# Mutations in an antibody Fv directed at a Deinococcus DUF3060 protein

The target is a DUF3060 domain-containing protein from Deinococcus. Its site combines a set of largely polar strands with a methionine-containing loop.

Target sequence: MNLRTSRMAALLGTLLGGTFLSLGSAQVVTMTLPGMGQMMSGTDGQRTLTCNNDAVTLSGSNNQLTLKGSCTQVVVNGNKNVVKVATVGQIVVHGNQNTVSWSRSLKGTAPVVKQSGSGNKVGKQ

Starting Fv: VH: QVQLQESGPGLVKPSQTLSLTCSFSGFSLSDIPNLVGWIRQPSGKGLEWLAHINYKDEKFYNPSLKSRLTISKDTSKNQVSLKITSVTAADTAVYFCARVSRVVIGIDSWGQGTLVTVSS VL: DIQMTQSTSSLSASVGDRVTITCRASQSIYKALNWYQQKPGKAVKLLIYWASMLQSGVPSRFSGSGSGTDYTLTISSLQQEDFATYFCQQLLQVPYTFGQGTKLEIK

Here is the predicted structure of the unmutated complex.
């Protein structure tokens, strides 16, 4: 399991002697779940991840996610998230006012897109 | 219209191998977001996750039971099987097959369950 | 293993009540938590995923919240059909453990 957290000022930075987690205005974690790919969860976060031919899921609000490499699937759950993805096979969006832009399709000319909610925008960059 | 249906032996004697099959429809394990797993519930008790398998044939097991569990799939038949060796009365439970989805990050569809009793 | 504790095993309430069911993890689980509803004779139903996301087809009176180790399921106005047992499940690490359940009984 890989955890990445946003830090707030004044928190101790040691992994052994202090907390992993930052507390405050933005709390974002990234992790790898067995058999389910990489995950990002939080609010007001910004991350760059590499897909490594696997799935990436973003859950939360007001996050910015840049995805490099080839993603088999990108899932966005929540509101007002912005995702840029280099190469992707399938995009799934659940929620409102999310934006997903993609550059290349993993197969064919365009990824498979499934979406629910309102105000979402999914398109080629 | 996701549906999952468990089938199993009903009654198994101690020390034997319990074999379960899940037949499902409305999705395929060749579709990348789908996994299938097994959960059990002893009578009047809580739920225990056993195993799941994904489209790449990667297999994940409950560590306390791993030495006795085997999960396998047949994608062309829309089936997933679970075997539990060397059963005891502690393995008496209702066994559920379930779809695990990367979209909701968890179990979004459950079968009705099948009761397996381990008794001499 | 991450243990999931639902401190209340049984809870009685009336139609129209606001009901809160709690779940505590033995370590931080970063909102990797789902809520399920189990009724006798029916398939188990997913209600809430990722601590607070409402599953499609679930009534809006259900909501989830929490972070770190402490999570709650709330039913804002209890209905007759909400009589059931409710389970939480962590999805951070194998084994994917469940809470022991909270049985909601309607007076």
């Amino acid at each position: 399991m890989n955890l990445r957290t946003s830090r707030m000022a004044a928190l101790l930075g040691t992994l052994l002697g202090g907390t992993f987690l930052s507390l405050g205005s933005a709390q974002v974690v990234t992790m790898t779940l067995p058999g389910m790919g990489q995950m990002m969860s939080g609010t007001d976060g910004q991350r760059t991840l590499t897909c490594n031919n696997d799935a990436v899921t973003l859950s939360g609000s007001n996050n910015q996610l840049t995805l490099k490499g080839s993603c088999t699937q990108v899932v966005v759950n929540g509101n007002k998230n912005v995702v840029k993805v280099a190469t992707v096979g399938q995009i799934v969006v659940h929620g409102n006012q999310n934006t997903v832009s993609w550059s290349r399709s993993l197969k064919g000319t365009a990824p498979v897109v499934k979406q629910s909610g309102s105000g979402n925008k999914v398109g080629k960059q | 219209q996701v549906q999952l249906q468990e089938s199993g032996p009903g009654l198994v004697k101690p020390s034997q191998t319990l074999s379960l099959t899940c037949s499902f429809s409305g999705f395929s394990l060749s579709d990348i977001p789908n996994l299938v797993g097994w959960i059990r519930q002893p009578s009047g008790k809580g739920l225990e996750w056993l195993a799941h398998i994904n489209y790449k044939d990667e297999k994940f097991y409950n560590p306390s039971l791993k030495s006795r569990l085997t999960i396998s799939k047949d994608t062309s038949k829309n089936q997933v099987s679970l075997k539990i060796t060397s059963v005891t009365a502690a393995d008496t439970a209702v066994y559920f097959c379930a779809r695990v989805s990367r979209v909701v990050i968890g179990i979004d569809s459950w079968g009705q369950g099948t009761l397996v009793t381990v008794s001499s | 293993d991450i243990q999931m504790t639902q401190s209340t095993s049984s809870l009685s309430a009336s139609v129209g009540d606001r009901v809160t069911i709690t779940c505590r993890a033995s370590q931080s689980i970063y909102k990797a938590l789902n809520w399920y509803q189990q009724k006798p004779g029916k398939a188990v139903k997913l209600l809430i995923y990722w601590a607070s996301m409402l599953q499609s087809g679930v009534p809006s009176r259900f909501s989830g919240s929490g972070s770190g180790t402490d999570y709650t399921l709330t039913i804002s106005s209890l209905q007759q059909e909400d009589f059931a047992t409710y389970f939480c499940q962590q999805l951070l690490q194998v084994p994917y453990t469940f809470g022991q359940g909270t049985k909601l009984e309607i007076k």

Numbering runs sequentially along each chain, without an antibody numbering scheme. The target loop spans M31 to M36, and the strands contribute M39, A55, T57, V75 and N77, among others. All structures and effects described here are predictions, and none rests on a binding measurement. Each round mutates the parent sequence, meaning the best design so far, and is compared with it.

## Round 1: heavy-chain L35Y + Y55R

Predicted affinity decreases with heavy-chain L35Y + Y55R, and the parent sequence stands. Both original residues make only glancing contact, L35 with target G35 and Y55 with target N53 and T72. The variant cannot be placed reliably, so it is unclear whether added bulk or added charge is responsible.

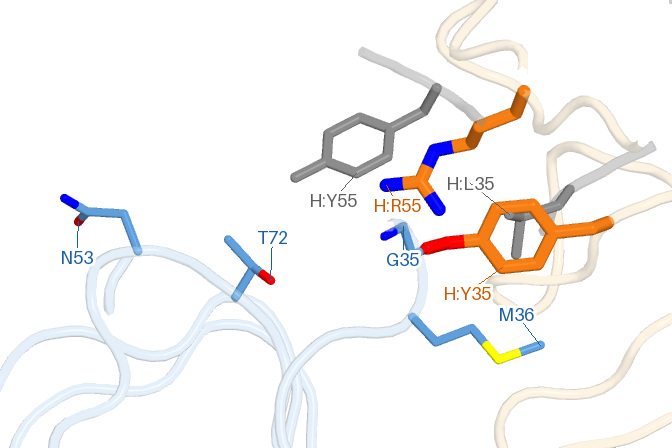
Heavy-chain L35Y + Y55R, with old side chains in gray, new ones in orange, and target G35, M36, N53 and T72 in blue. Each close-up shows one of several predicted models, with close polar atoms joined by dashes; the discussion ignores those that don't recur across predictions.

## Round 2: heavy-chain I32L + L35G + R102M, light-chain Y30M

Heavy-chain I32L + L35G + R102M with light-chain Y30M is predicted to bind more tightly and becomes the parent sequence. In CDR-H3, R102 forms a salt bridge with target D54 and a hydrogen bond to the target G35 backbone. M102 gives these up, stays against target M36 and A55, and adds packing on target G37 and a backbone hydrogen bond to target T57. A flexible nonpolar side chain plausibly suits this patch.

Heavy-chain L32 also meets target Q90, while heavy-chain P33 and Y55 gain contacts with target A55 and D54, respectively. Heavy-chain G35 has no persistent contact, and light-chain M30 retains only target V29. No single mutation can be credited.

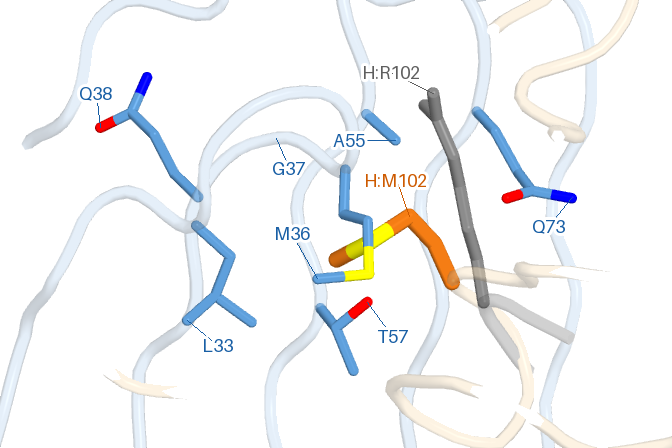
Heavy-chain R102M among target M36, G37, A55 and T57.

## Round 3: heavy-chain D31L + Y55N, light-chain L91G + V94Y

Combining heavy-chain D31L + Y55N with light-chain L91G + V94Y greatly reduces predicted binding, and the set is dropped. In the parent, heavy-chain D31 pairs with target K107, and heavy-chain Y55 hydrogen-bonds to target D54 and T72. The light-chain residues only graze the target loop. Leucine cannot keep the salt bridge, a possible cost, although no dependable model of the complex emerges.

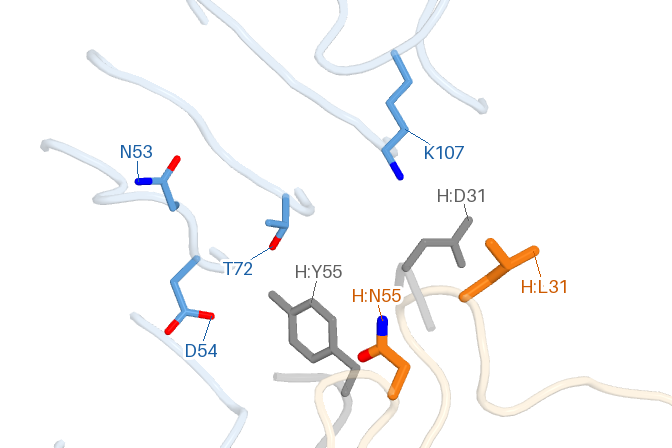
Heavy-chain D31L + Y55N with target N53, D54, T72 and K107.

## Round 4: heavy-chain L32I + F60Y + M102R, light-chain V94Y

The modelled interaction gets weaker with heavy-chain L32I + F60Y + M102R and light-chain V94Y, which are not kept. Heavy-chain R102 recovers its salt bridge to target D54, and heavy-chain Y60 adds a hydrogen bond to the target G35 backbone. However, heavy-chain I32 loosens against target Q90, and light-chain W50 loses target M31. The added polar bonds apparently do not make up for the lost packing.

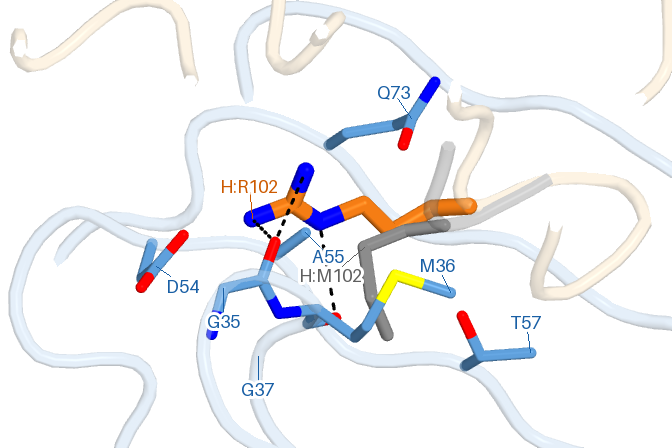
Heavy-chain M102R beside target G35, M36, D54, A55 and T57.

## Round 5: light-chain Q93D + V94Y

Predicted affinity increases with light-chain Q93D + V94Y, and both mutations are carried forward. In CDR-L3, D93 now brushes target P34, and Y94 touches it as lightly as valine does. Elsewhere, heavy-chain M102 gains packing on target L33, while heavy-chain Y55 loses its hydrogen bond to target D54. The faint local contacts do not explain the gain, which may be indirect.

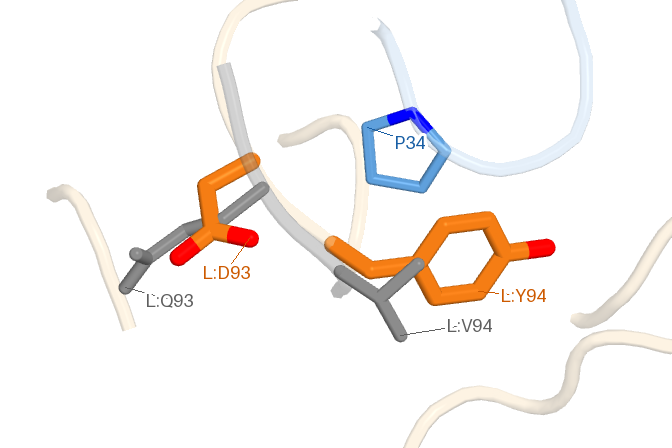
Light-chain Q93D + V94Y next to target P34.

## Round 6: heavy-chain H52N + N54L, light-chain W50M + L91W

With heavy-chain H52N + N54L and light-chain W50M + L91W, the modelled interface deteriorates sharply, so the parent sequence remains. Both heavy-chain mutations remove hydrogen bonds to the target G35 backbone. Light-chain W50 covers target M31, M39 and S41 and hydrogen-bonds to the serine, whereas methionine reaches only M31. Heavy-chain L54 and light-chain W91 do pack against the loop, but the Fv shifts and CDR-H3 loses contacts with target M36 and A55.

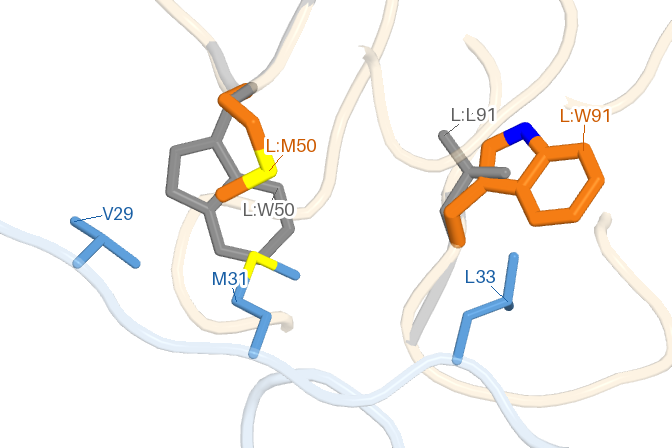
Light-chain W50M + L91W near target V29, M31 and L33, with the old binder superposed on the new pose.

## Round 7: heavy-chain P33T, light-chain M30Y

Heavy-chain P33T with light-chain M30Y is predicted to bind much more weakly and is discarded. Heavy-chain P33 rests against target A55, T72 and Q73, while threonine merely skims target Q73 and Q90. The Fv moves, and heavy-chain M102 loses target L33 and M36. Light-chain position 30 contacts target V29 and M31 either way, so loss of the rigid proline ring is the likelier cause, though it is not isolated.

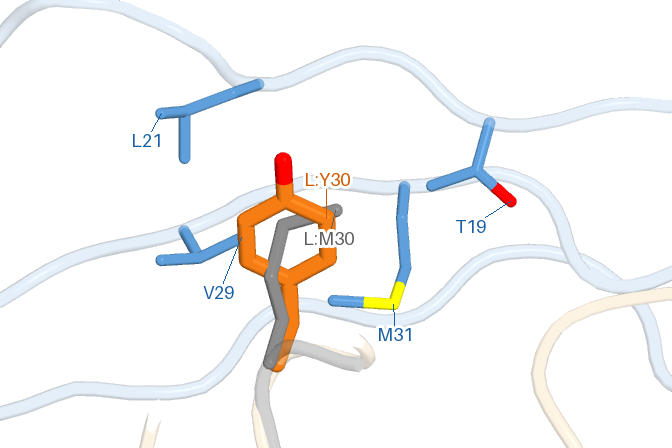
Light-chain M30Y with target T19, L21, V29 and M31.

## Round 8: heavy-chain L32I + M102E + I105F, light-chain D93L

Predicted affinity decreases steeply for heavy-chain L32I + M102E + I105F with light-chain D93L, and none is retained. The variant has no well-defined binding mode. Judging from the parent, glutamate would put charge where heavy-chain M102 lies against target L33 and M36. Phenylalanine might also crowd the space that heavy-chain I105 occupies beside target M39 and T57.

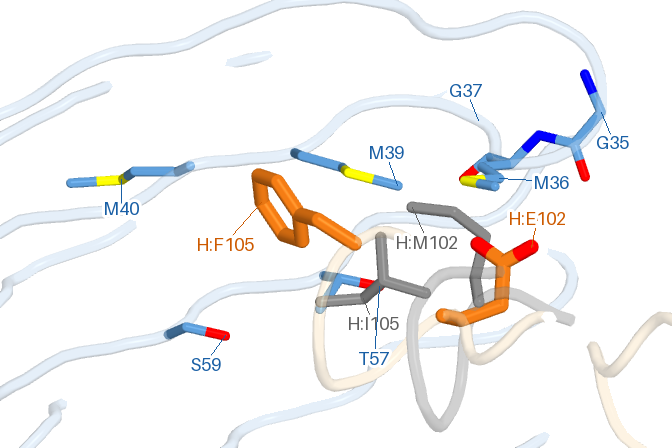
Heavy-chain M102E + I105F among target M36, G37, M39 and T57.

## Round 9: heavy-chain V103Q + I105L, light-chain Y49G + Y94F

Heavy-chain V103Q + I105L with light-chain Y49G + Y94F makes the modelled interaction much weaker, leaving the parent sequence in place. Heavy-chain L105 still packs against target M39 and T57, and heavy-chain Q103, like valine, sits loosely near target V75. Light-chain positions 49 and 94 lose marginal contacts with target N77 and P34, respectively. These small differences do not account for so large a decline.

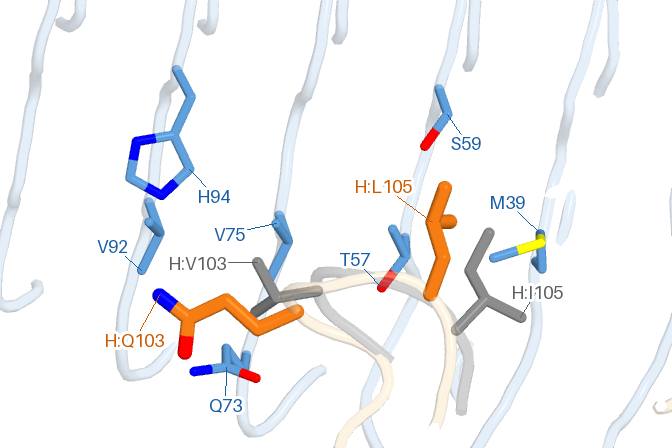
Heavy-chain V103Q + I105L near target M39, T57, V75 and H94, with the old binder overlaid on the new pose.

## Round 10: heavy-chain P33E + Y55T

Predicted binding is strongly reduced by heavy-chain P33E + Y55T, and the pair is rejected. It replaces the proline lying against target A55, T72 and Q73 and the tyrosine bonded to the target N53 backbone. Glutamate near the acidic target D54 could be unfavorable, but the variant's placement is too uncertain to tell.

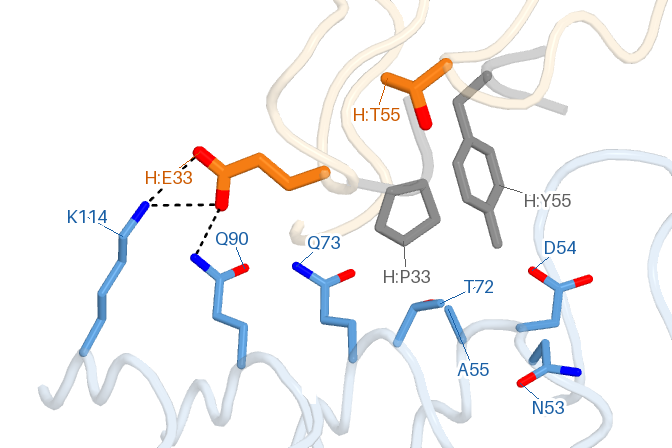
Heavy-chain P33E + Y55T with target N53, D54, A55, T72 and Q73.

## Round 11: heavy-chain P33T + E58K + M102A, light-chain Y96W

Heavy-chain P33T + E58K + M102A with light-chain Y96W is predicted to bind far more weakly and is set aside. No reliable complex is obtained. Alanine is probably too short to reproduce the broad packing of heavy-chain M102, and the proline is again removed. Light-chain Y96, which bonds to the target P34 backbone, is replaced too, whereas heavy-chain E58 has no regular contact to lose.

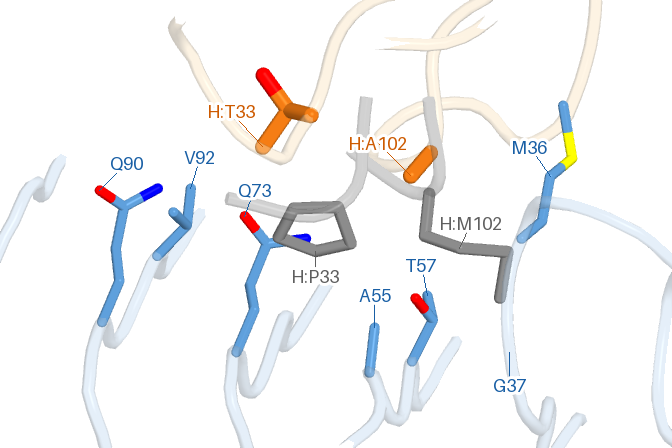
Heavy-chain P33T + M102A beside target M36, G37, A55, T57 and Q73.

## Round 12: heavy-chain V100Y

The modelled interface improves with heavy-chain V100Y alone, which joins the parent sequence. Valine contacts target M36, whereas the larger tyrosine lies against target L33. Heavy-chain Y55 now packs against target M36, and heavy-chain V103 settles onto target V75. The hydrogen bond from heavy-chain N54 moves from the backbone of target G35 to that of P34. The aromatic ring probably fits the hydrophobic loop better, with neighboring residues adjusting around it.

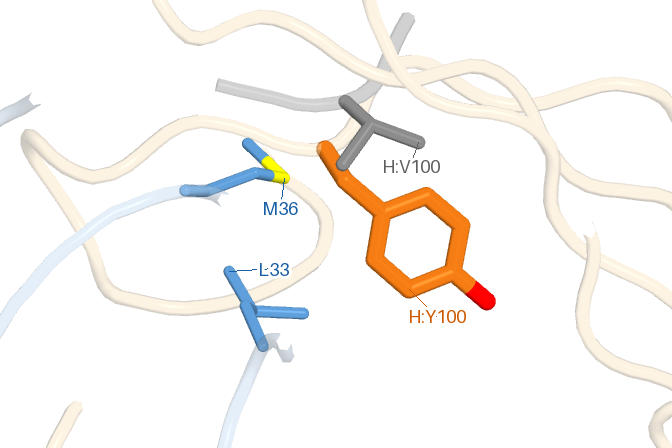
Heavy-chain V100Y with target L33 and M36.

## Round 13: light-chain Y96W

On its own, light-chain Y96W reduces predicted binding, so tyrosine stays. In the current parent it packs against target L33, but tryptophan contacts target M36 instead and the Fv shifts. Despite some new contacts elsewhere, heavy-chain P33 and N54 lose target M36, and N54 also loses its bond to target P34. The larger ring seems to disturb the fit around the loop.

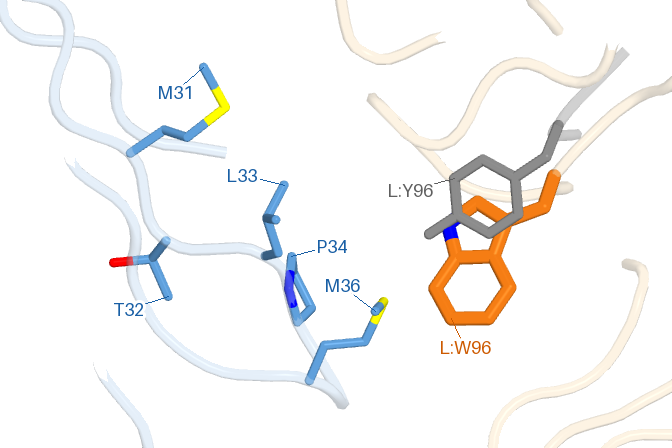
Light-chain Y96W beside target M31, T32, L33, P34 and M36.

## Round 14: heavy-chain M102D + V103W

Heavy-chain M102D + V103W brings a large decrease in predicted affinity and is not adopted. Short, charged aspartate is an unlikely substitute for methionine against target L33 and M36, and tryptophan may be too bulky where valine meets target V75. Both explanations are tentative because the variant finds no convincing orientation.

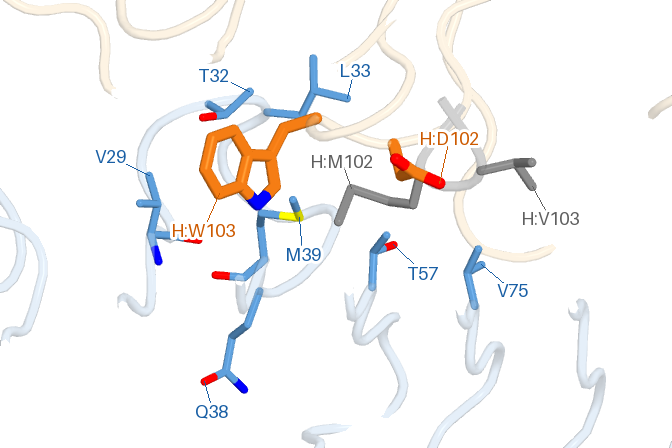
Heavy-chain M102D + V103W near target L33, Q38, T57 and V75, with the variant superposed on the earlier design's pose.

## Round 15: heavy-chain F60Y

Predicted binding is essentially unchanged by heavy-chain F60Y, and the parent sequence keeps phenylalanine. Either ring rests on target P34, so the hydroxyl appears to add little. The light chain gains contacts with target T32 and P34 while losing others with target M31 and N77.

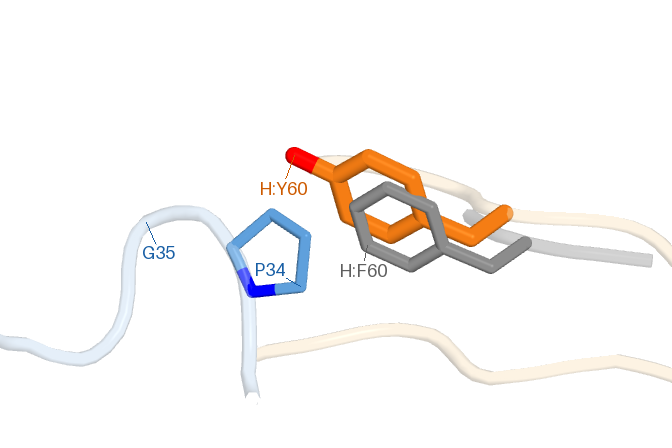
Heavy-chain F60Y next to target P34 and G35.

## The resulting design

The best design is that of round 12, carrying heavy-chain I32L + L35G + V100Y + R102M and light-chain Y30M + Q93D + V94Y. It is predicted to bind much more tightly than the starting Fv, and its interface is modelled with confidence.

Final Fv: VH: QVQLQESGPGLVKPSQTLSLTCSFSGFSLSDLPNGVGWIRQPSGKGLEWLAHINYKDEKFYNPSLKSRLTISKDTSKNQVSLKITSVTAADTAVYFCARYSMVVIGIDSWGQGTLVTVSS VL: DIQMTQSTSSLSASVGDRVTITCRASQSIMKALNWYQQKPGKAVKLLIYWASMLQSGVPSRFSGSGSGTDYTLTISSLQQEDFATYFCQQLLDYPYTFGQGTKLEIK

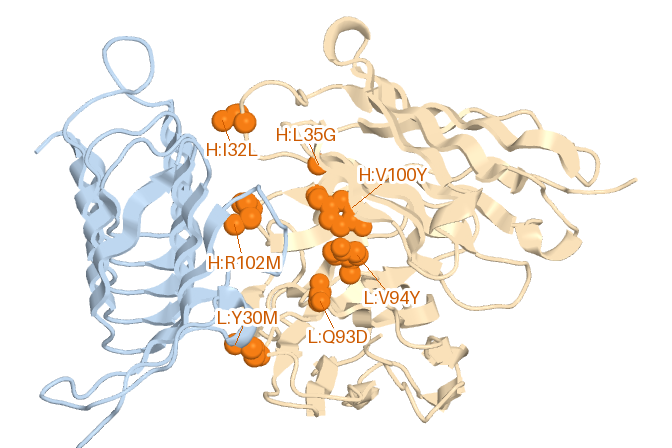
The whole final complex, with the target in pale blue, the binder in pale orange and side chains that differ from the start as orange spheres.

## What this target wants from a binder

The predictions favor nonpolar packing around the target's M31 to M36 loop and the adjoining strands, much of it from CDR-H3. Heavy-chain Y100 against target L33 is the only gain traced to a single mutation. Heavy-chain position 102 appears to prefer a long, uncharged side chain such as methionine, although it never changes alone. The aliphatic heavy-chain V103 and I105 cover target V75, M39 and T57.

Around this center, the favored model keeps the compact heavy-chain P33, hydrogen bonds from heavy-chain N54, Y55 and K56 to the target backbone, and the acidic heavy-chain D31 opposite target K107. The aromatic light-chain Y49, W50 and Y96 meet target N77, M39 and L33, respectively. Either phenylalanine or tyrosine serves at heavy-chain position 60.

The predictions disfavor tryptophan at light-chain position 96. On the less direct evidence of combined mutations, they also argue against charged or very small residues at heavy-chain position 102, replacing heavy-chain P33 or Y55, and trading the CDR-H2 hydrogen bonds for hydrophobic contact.